# Reading an antibody interface on a winged helix protein

An isoleucine at the end of a helix, ringed by antibody side chains in the starting model, is the landmark of this site. It belongs to the target, a winged helix DNA-binding protein from Sphingomonas, and the binder is an antibody Fv. All structures and outcomes here are computed, and none has been checked by experiment.

Target sequence: MAAIAARAASATDGHSDHVATAYRLYRERRARLQSFSQSFSIFGEPGWDILLEIYLADTIGRAMCVGTACLAADVAQTTGLRWLAKLEKIGLVLRQDDPTDGRRGLVMLTSRGRAEMERYLARIADEED

Starting binder: VH: EVQLVESGGGVVQPGRSLRLSCAASGFTFSKYLMHWVRQAPGKGPEWVAVIAFFDELTHSADSVKGRFTISRDNSFNTLYLQMNSLGPEDTAVYYCARDNVSQGSTSKTLKFGFWGQGTLVTVSS VL: QSVLTQPPSVSGAPGQRVTISCTGSSSNSGGLNEVHWYQQLPGRAPKLLIFDNDKRPSGVPDRFSGSKSGTSASLAITGLQTEDEAYYYCQSRSDSLNAQVFGGGTKVTVL

Structure prediction before any mutation:
């Protein structure tokens, strides 16, 4: 799921292209982890990594499976679920649980989460121009 | 002027495959989400699949998941739909549609702002 | 059976007002997510007419308007003209289906 094989050249367009900006952020964070071998334990923003994946899926109208969203953080599943619960508690995401199997539940961005992500992306897209 | 021209439709037997193409012009293709939407005779449209401006972020309707694959080639401004294991329920006009998403939108509902004229796919014995 | 229910047809005389309903529950919270409306002339592709419940794209006359409340959305056409004779479809995101969904359509007939 998170294996987005980027076409890096497409990220050069205008400052208001928030989806392109979000994709570049995703690629830059993964490049950092790949560049500092044996040091990935010093980088960690599990809540941000999960939120960024959920935002990208939201841009195409896709709610993510809870298990897939947790994998974005590259931490133990229980740690990922804890961060997902934090994101839900502060109102950025919403879960639709499967009572028989929590891994089959879906998670999606809320209206507040979308608005806050768009606000952030707008600020940093302008700075790049 | 935005133009979307679908091709590749035709009559096929059940179980066969077909590949649709959509040639785009009049806009920066690589900056837009793209969709396939189909419409069976006498029925309303049915969303089929969406692809982000890069070819790995996709989503499709459950009715076609595992059988249909949306893809794009930004070098040739072309959107594709690979349709495998076709059945009679797949008979429809297939439209290419450009998402009309403005940055900063808070809507969960994607907008199909521009549509091609469609290509007919008929699955019959 | 679509997630969104529309009447099969409505009619009106030129100059009159007609409304088209779109009812359903596309949000997990029990109402409708944002609703868009499309006009489809015979033999043509759909055209975006109203988006985000009540907004008009550039070029759409102000006699077309939309609204949404709870589980119901409405498209109104005032000053009905013969060129308004077409099919009209509503669209929303279904949270439970994880998909974009359309209503079955309403034929507007101008008498």
């Amino acid at each position: 799921m998170a294996a987005i094989a980027a076409r890096a050249a497409s990220a050069t367009d205008g400052h208001s292209d928030h989806v392109a900006t979000a994709y570049r952020l995703y690629r830059e964070r993964r490049a950092r982890l790949q560049s500092f071998s044996q040091s990935f334990s010093i980088f960690g923003e599990p809540g941000w990594d999960i939120l960024l994946e959920i935002y990208l899926a939201d841009t195409i109208g896709r709610a993510m499976c809870v298990g897939t969203a947790c994998l974005a953080a590259d931490v133990a599943q229980t740690t990922g679920l804890r961060w997902l619960a934090k994101l839900e508690k502060i109102g950025l995401v919403l879960r639709q649980d499967d009572p028989t199997d929590g891994r089959r539940g879906l998670v999606m961005l809320t209206s507040r989460g979308r608005a806050e992500m768009e606000r952030y992306l707008a600020r940093i897209a302008d700075e790049e121009d | 002027e935005v133009q979307l021209v679908e091709s590749g439709g035709g009559v096929v037997q059940p179980g066969r495959s077909l590949r649709l193409s959509c040639a785009a012009s009049g806009f920066t293709f690589s900056k837009y989400l793209m969709h396939w939407v189909r419409q069976a005779p006498g029925k309303g449209p049915e969303w089929v699949a969406v692809i982000a401006f890069f070819d790995e972020l996709t989503h499709s309707a459950d009715s076609v998941k595992g059988r249909f694959t949306i893809s794009r080639d930004n070098s040739f401004n072309t959107l594709y739909l690979q349709m495998n294991s076709l059945g009679p329920e797949d008979t429809a006009v297939y439209y290419c549609a450009r998402d009309n998403v403005s940055q900063g939108s808070t809507s969960k509902t994607l907008k199909f702002g521009f549509w091609g004229q469609g290509t007919l796919v008929t699955v019959s014995s | 059976q679509s997630v969104l229910t529309q009447p099969p047809s409505v009619s009106g005389a030129p100059g009159q007002r007609v409304t088209i309903s779109c009812t359903g529950s596309s949000s997990n919270s029990g109402g409708l997510n944002e609703v868009h409306w499309y006009q489809q002339l015979p033999g043509r592709a759909p055209k975006l007419l109203i988006f985000d419940n009540d907004k008009r794209p550039s070029g759409v006359p102000d006699r077309f308007s939309g609204s949404k409340s709870g589980t119901s959305a409405s498209l109104a056409i005032t000053g009905l003209q013969t060129e308004d004779e077409a099919y009209y479809y509503c669209q929303s995101r279904s949270d439970s289906l994880n998909a974009q969904v359309f209503g079955g359509g309403t034929k507007v007939t101008v008498l």

Numbering is sequential along each chain, without a standard antibody scheme. Each candidate is made from, and compared with, the best design so far, called the template.

## Heavy-chain histidine 59 to methionine

How does a flexible side chain fare in place of this CDR-H2 ring?

Result: The candidate ranks far worse and is dropped. His59 packs against target Ile60 and Arg62, whereas the methionine version cannot be placed reliably. The ring's flat shape or polarity may matter here.

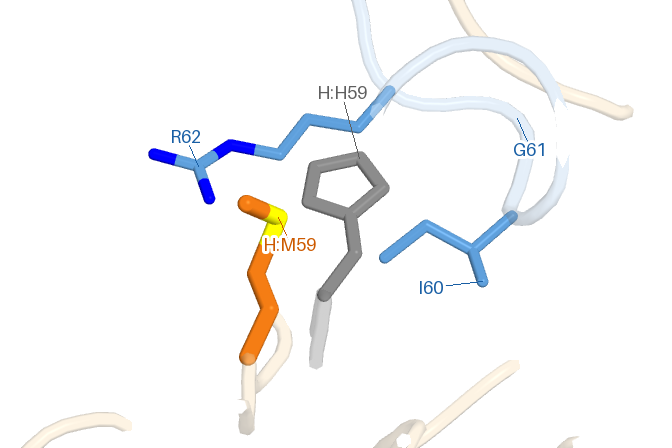
Heavy-chain histidine 59 to methionine beside target Ile60, Gly61 and Arg62, with the old side chain gray, the new one orange and target residues blue. Dashes in these pictures mark polar contacts in a single prediction; the discussion ignores those that don't recur across predictions.

## Heavy-chain lysine 108 to histidine

What follows from putting a ring at this CDR-H3 position?

Result: The change is predicted to boost binding and enters the template. Lysine only grazes target Met108 and Arg114, while histidine packs against Arg114. The pose shifts, and heavy-chain Thr106 loses its backbone hydrogen bond to that arginine. A largely uncharged ring plausibly suits an arginine neighbor better than another positive charge does.

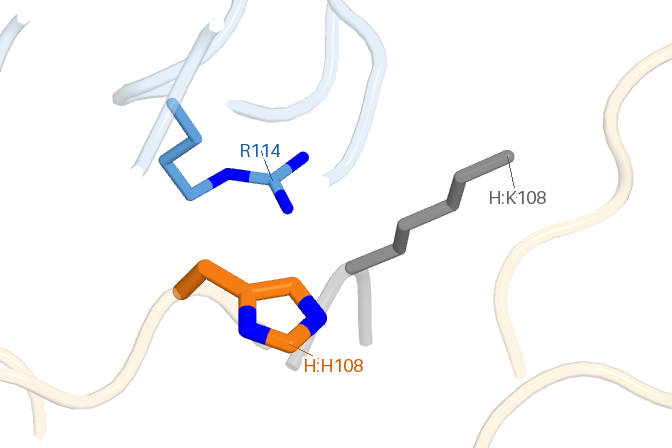
Heavy-chain lysine 108 to histidine near target Arg114.

## Heavy-chain glycine 104 to isoleucine

What does a branched side chain do in CDR-H3?

Result: This candidate ranks worse and is set aside. Glycine has no steady contact and isoleucine reaches target His15, but the pose moves and heavy-chain His108 stops packing on target Arg114. The new contact may cost a more useful one.

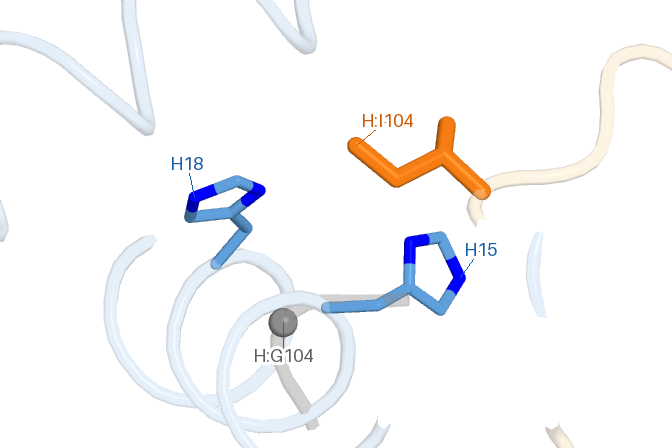
Heavy-chain glycine 104 to isoleucine near target His15 and His18.

## Light-chain arginine 93 to aspartate

How does CDR-L3 respond to a charge reversal?

Result: Predicted binding weakens sharply, so arginine stays. It donates a hydrogen bond to the backbone of target Gly61, which the short, acidic aspartate is ill suited to do. No dependable pose emerges for the candidate.

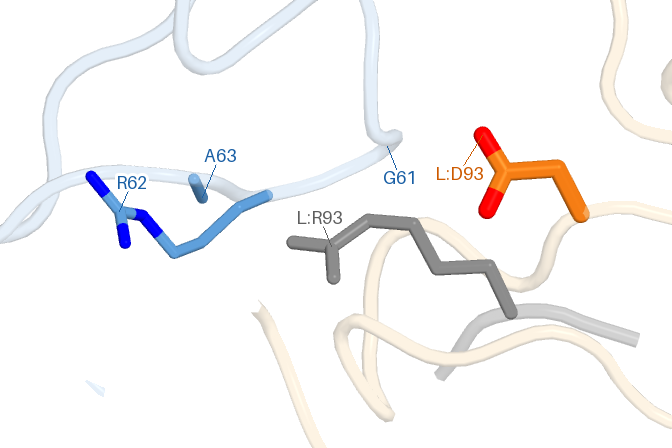
Light-chain arginine 93 to aspartate beside target Gly61, Arg62 and Ala63.

## Heavy-chain leucine 57 to tryptophan

What happens with a larger hydrophobic residue in CDR-H2?

Result: The candidate is predicted to bind better and becomes the template. Leucine touches target Leu56 and Ile60; tryptophan adds Tyr23, Tyr26, Glu53 and Ala57. Its broad ring appears to suit this largely hydrophobic helical surface.

Elsewhere, heavy-chain Glu56 gains packing and a hydrogen bond with target Tyr26, and heavy-chain Lys31 forms a backbone hydrogen bond with target His15. Light-chain Asn28 stops packing on target Gln96.

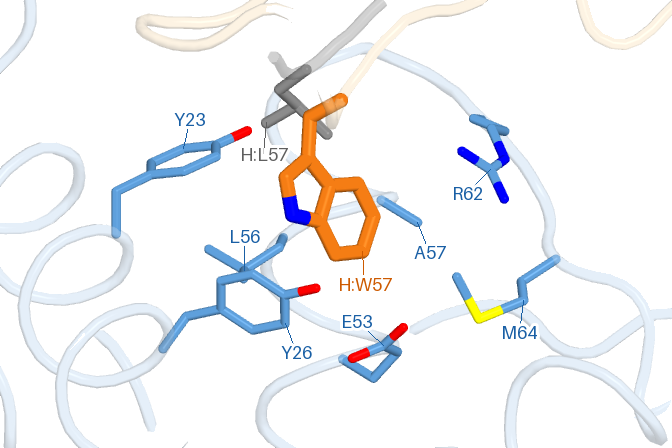
Heavy-chain leucine 57 to tryptophan among target Tyr23, Tyr26, Glu53, Leu56 and Ala57.

## Light-chain asparagine 98 to tryptophan

And what does the same large ring do in CDR-L3?

Result: The change is predicted to be severely damaging and is discarded. Asparagine packs on target Ala63 and hydrogen-bonds to its backbone. With tryptophan the complex is too uncertain to read, perhaps because the ring is too bulky for this loop.

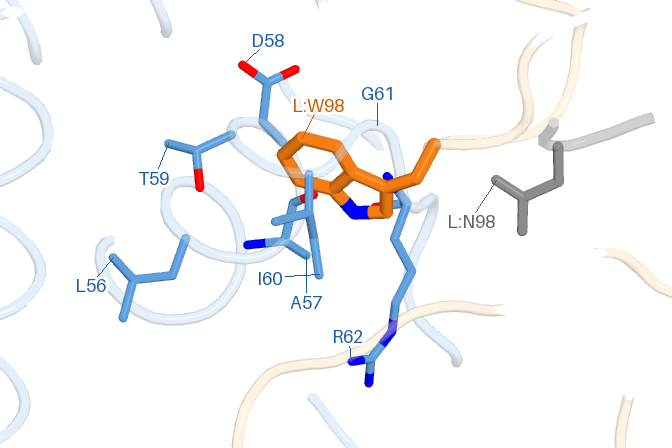
Light-chain asparagine 98 to tryptophan beside target residues Leu56 to Arg62.

## Heavy-chain aspartate 99 to glutamate

What is the effect of lengthening this CDR-H3 acid?

Result: The candidate ranks far worse, leaving the template as it is. Aspartate merely brushes target His15, yet glutamate yields no trustworthy pose. So faint a contact does not explain the loss.

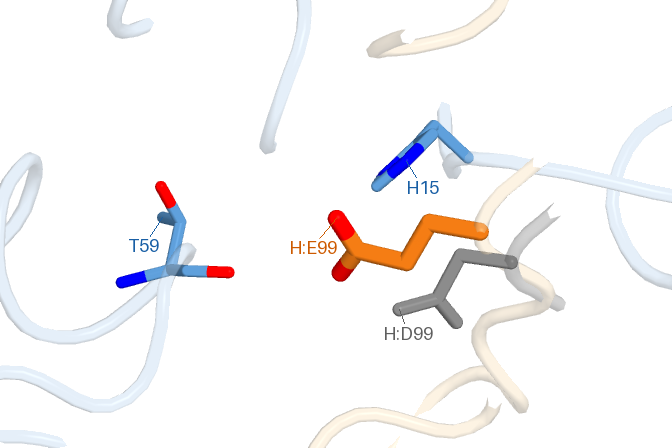
Heavy-chain aspartate 99 to glutamate near target His15 and Thr59.

## Heavy-chain serine 107 to aspartate

How does an added negative charge fare in CDR-H3?

Result: It is predicted to diminish binding and is not kept. Serine has no steady partner, while aspartate hydrogen-bonds to the side chain and backbone of target Ser16 and packs on Ser16 and Val19. These gains leave the decline unexplained, though stripping water from a charge can be costly.

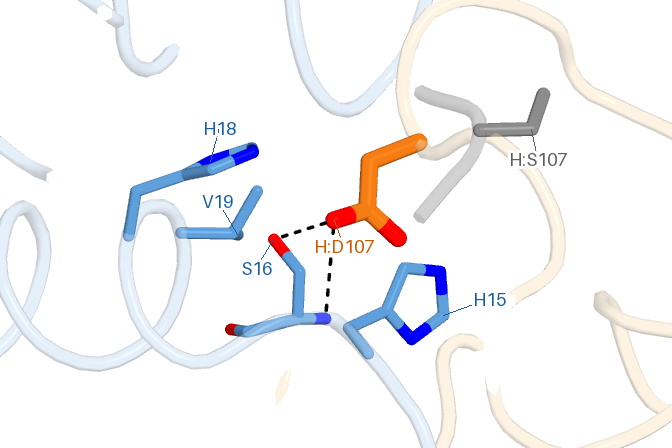
Heavy-chain serine 107 to aspartate near target His15, Ser16, His18 and Val19.

## Heavy-chain tyrosine 32 to aspartate and leucine 33 to isoleucine

What comes of changing these CDR-H1 neighbors together?

Result: The pair is predicted to bind far worse, and neither change is retained. Tyr32 packs and hydrogen-bonds with target Asp13 and Gly14; aspartate makes no lasting contact. Position 33 moves from target His15 to Thr59 and Ile60.

As the pose shifts, heavy-chain Lys31 and Thr58 lose backbone hydrogen bonds to target His15 and Arg62, respectively, and heavy-chain Trp57 leaves target Ile60. Repulsion from target Asp13 is conceivable, but neither change can be singled out.

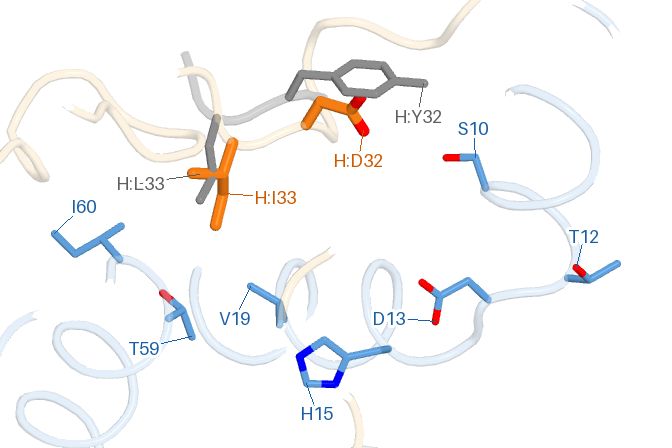
Heavy-chain tyrosine 32 to aspartate and leucine 33 to isoleucine near target Asp13, His15, Thr59 and Ile60.

## Heavy-chain lysine 31 to glutamine and tyrosine 32 to histidine

How does this polar pairing in CDR-H1 compare?

Result: The changes are predicted to be tolerated, with no real gain, so the template stands. In a shifted pose, position 31 loses its backbone bond to target His15, position 32 lets go of target Asp13 and Gly14, and heavy-chain Leu33 leaves His15. These contacts seem dispensable, so losing the tyrosine's contacts probably does not by itself explain the previous candidate.

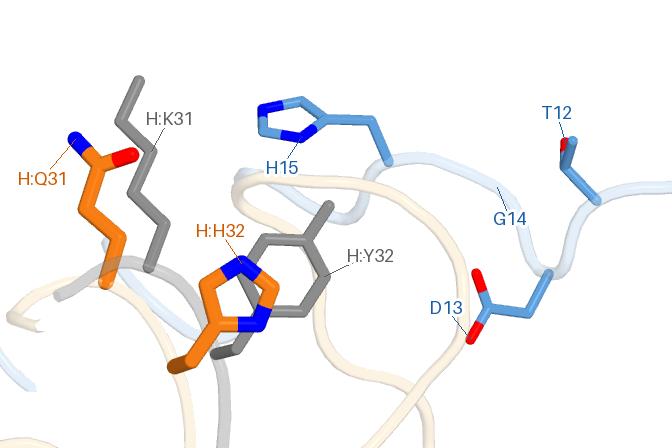
Heavy-chain lysine 31 to glutamine and tyrosine 32 to histidine beside target residues Thr12 to His15.

## Heavy-chain leucine 33 to valine and aspartate 99 to asparagine

What if CDR-H1 is trimmed while a CDR-H3 charge is removed?

Result: Together they are predicted to strengthen binding, and both join the template. Position 33 trades target His15 for Ile60, a natural hydrophobic partner for valine. Asn99 lacks even the aspartate's faint touch on His15.

The pose shifts, and heavy-chain Ser105 replaces Lys31 as the backbone partner of target His15. Heavy-chain Tyr32 and Glu56 stop packing on target Gly14 and Tyr26, respectively. Neither change is tested alone, so the credit belongs to the pair.

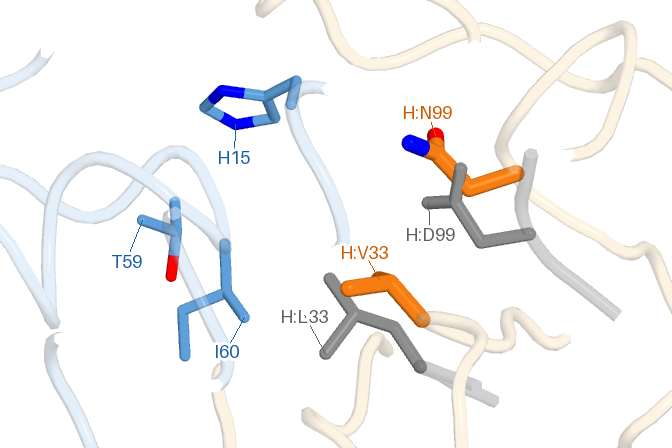
Heavy-chain leucine 33 to valine and aspartate 99 to asparagine near target His15, Thr59 and Ile60.

## Light-chain aspartate 95 to tyrosine and asparagine 98 to aspartate

What does relocating an acid and adding a ring do to CDR-L3?

Result: The candidate ranks about the same and is not adopted. Tyr95 keeps the packing on target Met108 and adds a backbone hydrogen bond to target Gln96. Asp98, close to asparagine in shape, preserves the contacts with target Ala63.

Light-chain Arg93 swaps its hydrogen bond to target Gly61 for packing there and a salt bridge with target Asp58. Light-chain Asn28 also reaches target Leu94, yet the rearrangement brings no net benefit.

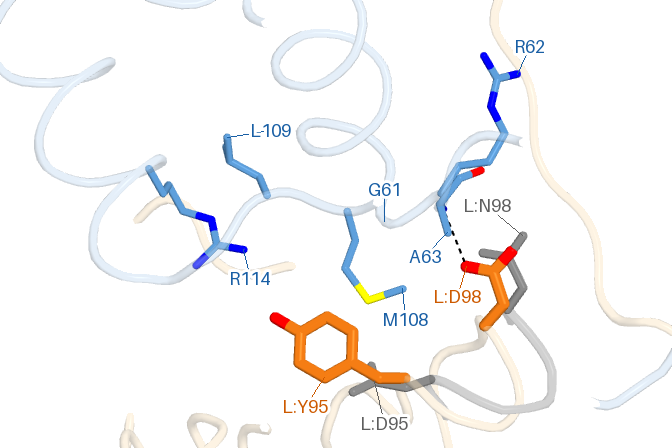
Light-chain aspartate 95 to tyrosine and asparagine 98 to aspartate near target Gly61, Arg62, Ala63 and Met108.

## Heavy-chain valine 50 to isoleucine and leucine 110 to isoleucine

How do two hydrophobic swaps in CDR-H2 and CDR-H3 fare?

Result: Predicted binding falls steeply, and the pair is rejected. Both original residues pack on target Ile60, with Leu110 also touching target Gly61. The candidate has no convincing pose, which suggests a fit sensitive to shape, although either change could be responsible.

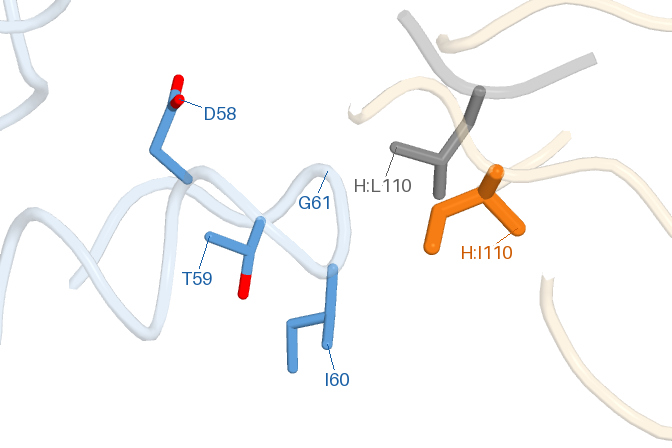
Heavy-chain leucine 110 to isoleucine beside target Asp58, Thr59, Ile60 and Gly61.

## Heavy-chain glutamate 56 to aspartate

What is the effect of shortening this CDR-H2 acid?

Result: The ranking is essentially unchanged, and glutamate remains. By now it only skims target Tyr26, and aspartate has no steady contact. Heavy-chain Phe53 also stops packing on target Ala20, at no evident cost.

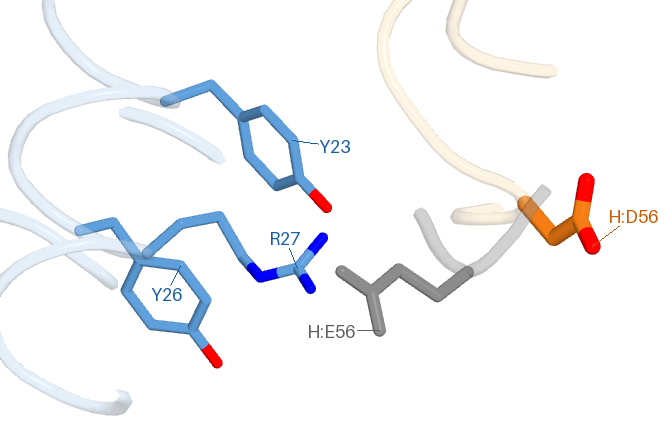
Heavy-chain glutamate 56 to aspartate near target Tyr23, Tyr26 and Arg27.

## Light-chain asparagine 98 to lysine

How does a long, positive side chain fare at this CDR-L3 position?

Result: It is predicted to weaken binding greatly and is left out. The contacts with target Ala63 give way to an unresolved pose. Since tryptophan also ranks far worse while aspartate is tolerated within a pair, the position seems to favor a short polar side chain.

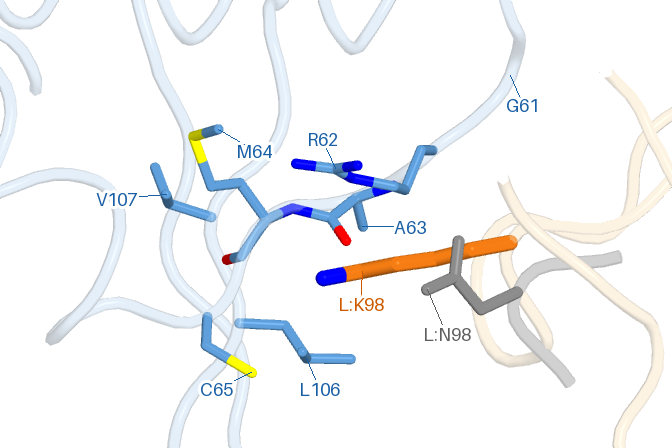
Light-chain asparagine 98 to lysine near target residues Gly61 to Cys65.

## Light-chain asparagine 28 to glutamate

What happens when CDR-L1 takes on an acid?

Result: Predicted binding holds about level, and the template keeps asparagine. Its hydrogen bond to target Gln96 disappears with glutamate, so that bond probably contributes little.

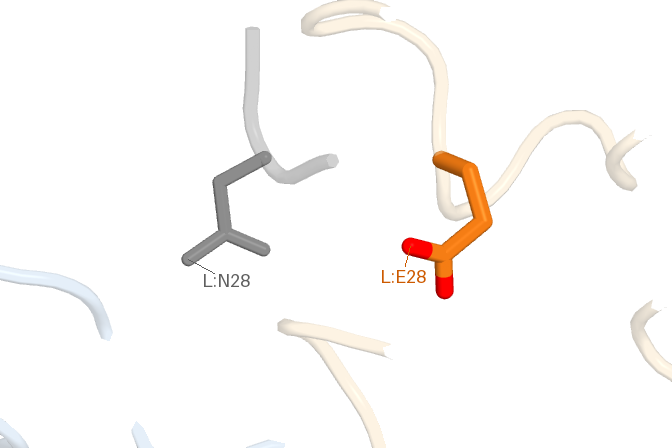
Light-chain asparagine 28 to glutamate, with no target residue near enough to be drawn.

## Heavy-chain histidine 108 to lysine

How does the original CDR-H3 residue fare in the present template?

Result: The reversal ranks far worse, so histidine stays. It packs on target His15 and Arg114 and hydrogen-bonds to the arginine, whereas lysine holds neither. The pose moves, and heavy-chain Ser105 loses its backbone bond to His15. Histidine is thus favored over lysine in two different backgrounds.

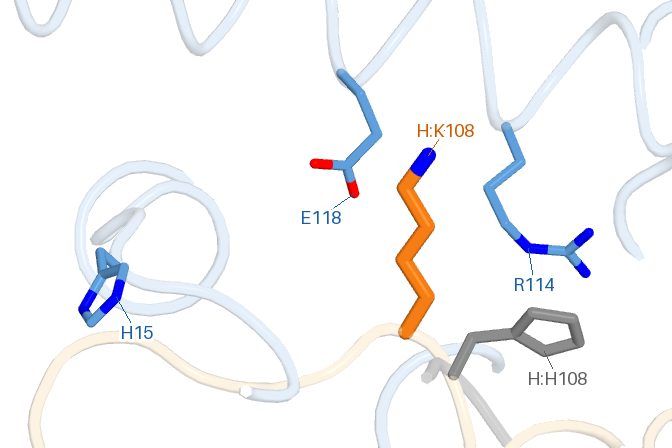
Heavy-chain histidine 108 to lysine near target His15, Arg114 and Glu118.

## The resulting design

The best design carries four heavy-chain changes: leucine 33 to valine, leucine 57 to tryptophan, aspartate 99 to asparagine and lysine 108 to histidine. It ranks far better than the start, and its predicted interface is confident.

Final binder: VH: EVQLVESGGGVVQPGRSLRLSCAASGFTFSKYVMHWVRQAPGKGPEWVAVIAFFDEWTHSADSVKGRFTISRDNSFNTLYLQMNSLGPEDTAVYYCARNNVSQGSTSHTLKFGFWGQGTLVTVSS VL: QSVLTQPPSVSGAPGQRVTISCTGSSSNSGGLNEVHWYQQLPGRAPKLLIFDNDKRPSGVPDRFSGSKSGTSASLAITGLQTEDEAYYYCQSRSDSLNAQVFGGGTKVTVL

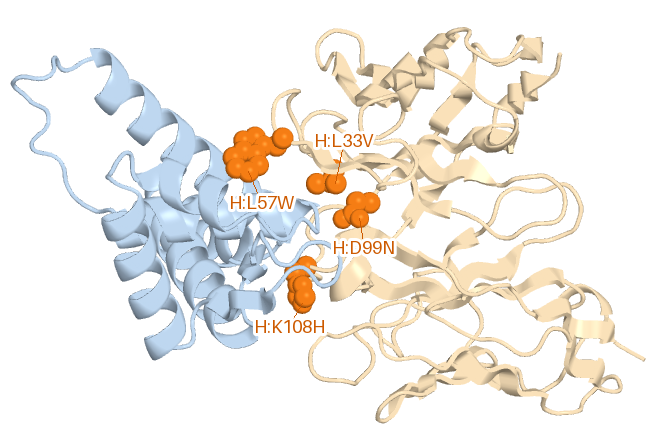
The whole final complex, with the target pale blue, the binder pale orange and side chains that differ from the start as orange spheres.

## What this target wants from a binder

The predictions favor a close hydrophobic fit around target Ile60, supplied by heavy-chain Val33, Val50 and Leu110. On the neighboring helices they favor a broad aromatic at heavy-chain 57, where tryptophan covers target Tyr26, Glu53, Leu56 and Ala57. Heavy-chain Phe53 and Phe54 extend this surface over target Val19, Ala20 and Tyr23, though neither is varied.

Along the target loop from Gly61 to Ala63, the preferred partners are arginine at light-chain 93, histidine at heavy-chain 59 and a short polar residue at light-chain 98. Target His15 and Arg114 are best met by histidine at heavy-chain 108. Light-chain 28 and heavy-chain 31 and 56 appear more forgiving.

The models disfavor long or bulky residues at light-chain 98, aspartate at light-chain 93, and paired isoleucines at heavy-chain 50 and 110. In the heavy chain they also argue against methionine at 59, glutamate at 99, isoleucine at 104, aspartate at 107 and lysine at 108. An extra contact is favored only when the interface as a whole benefits.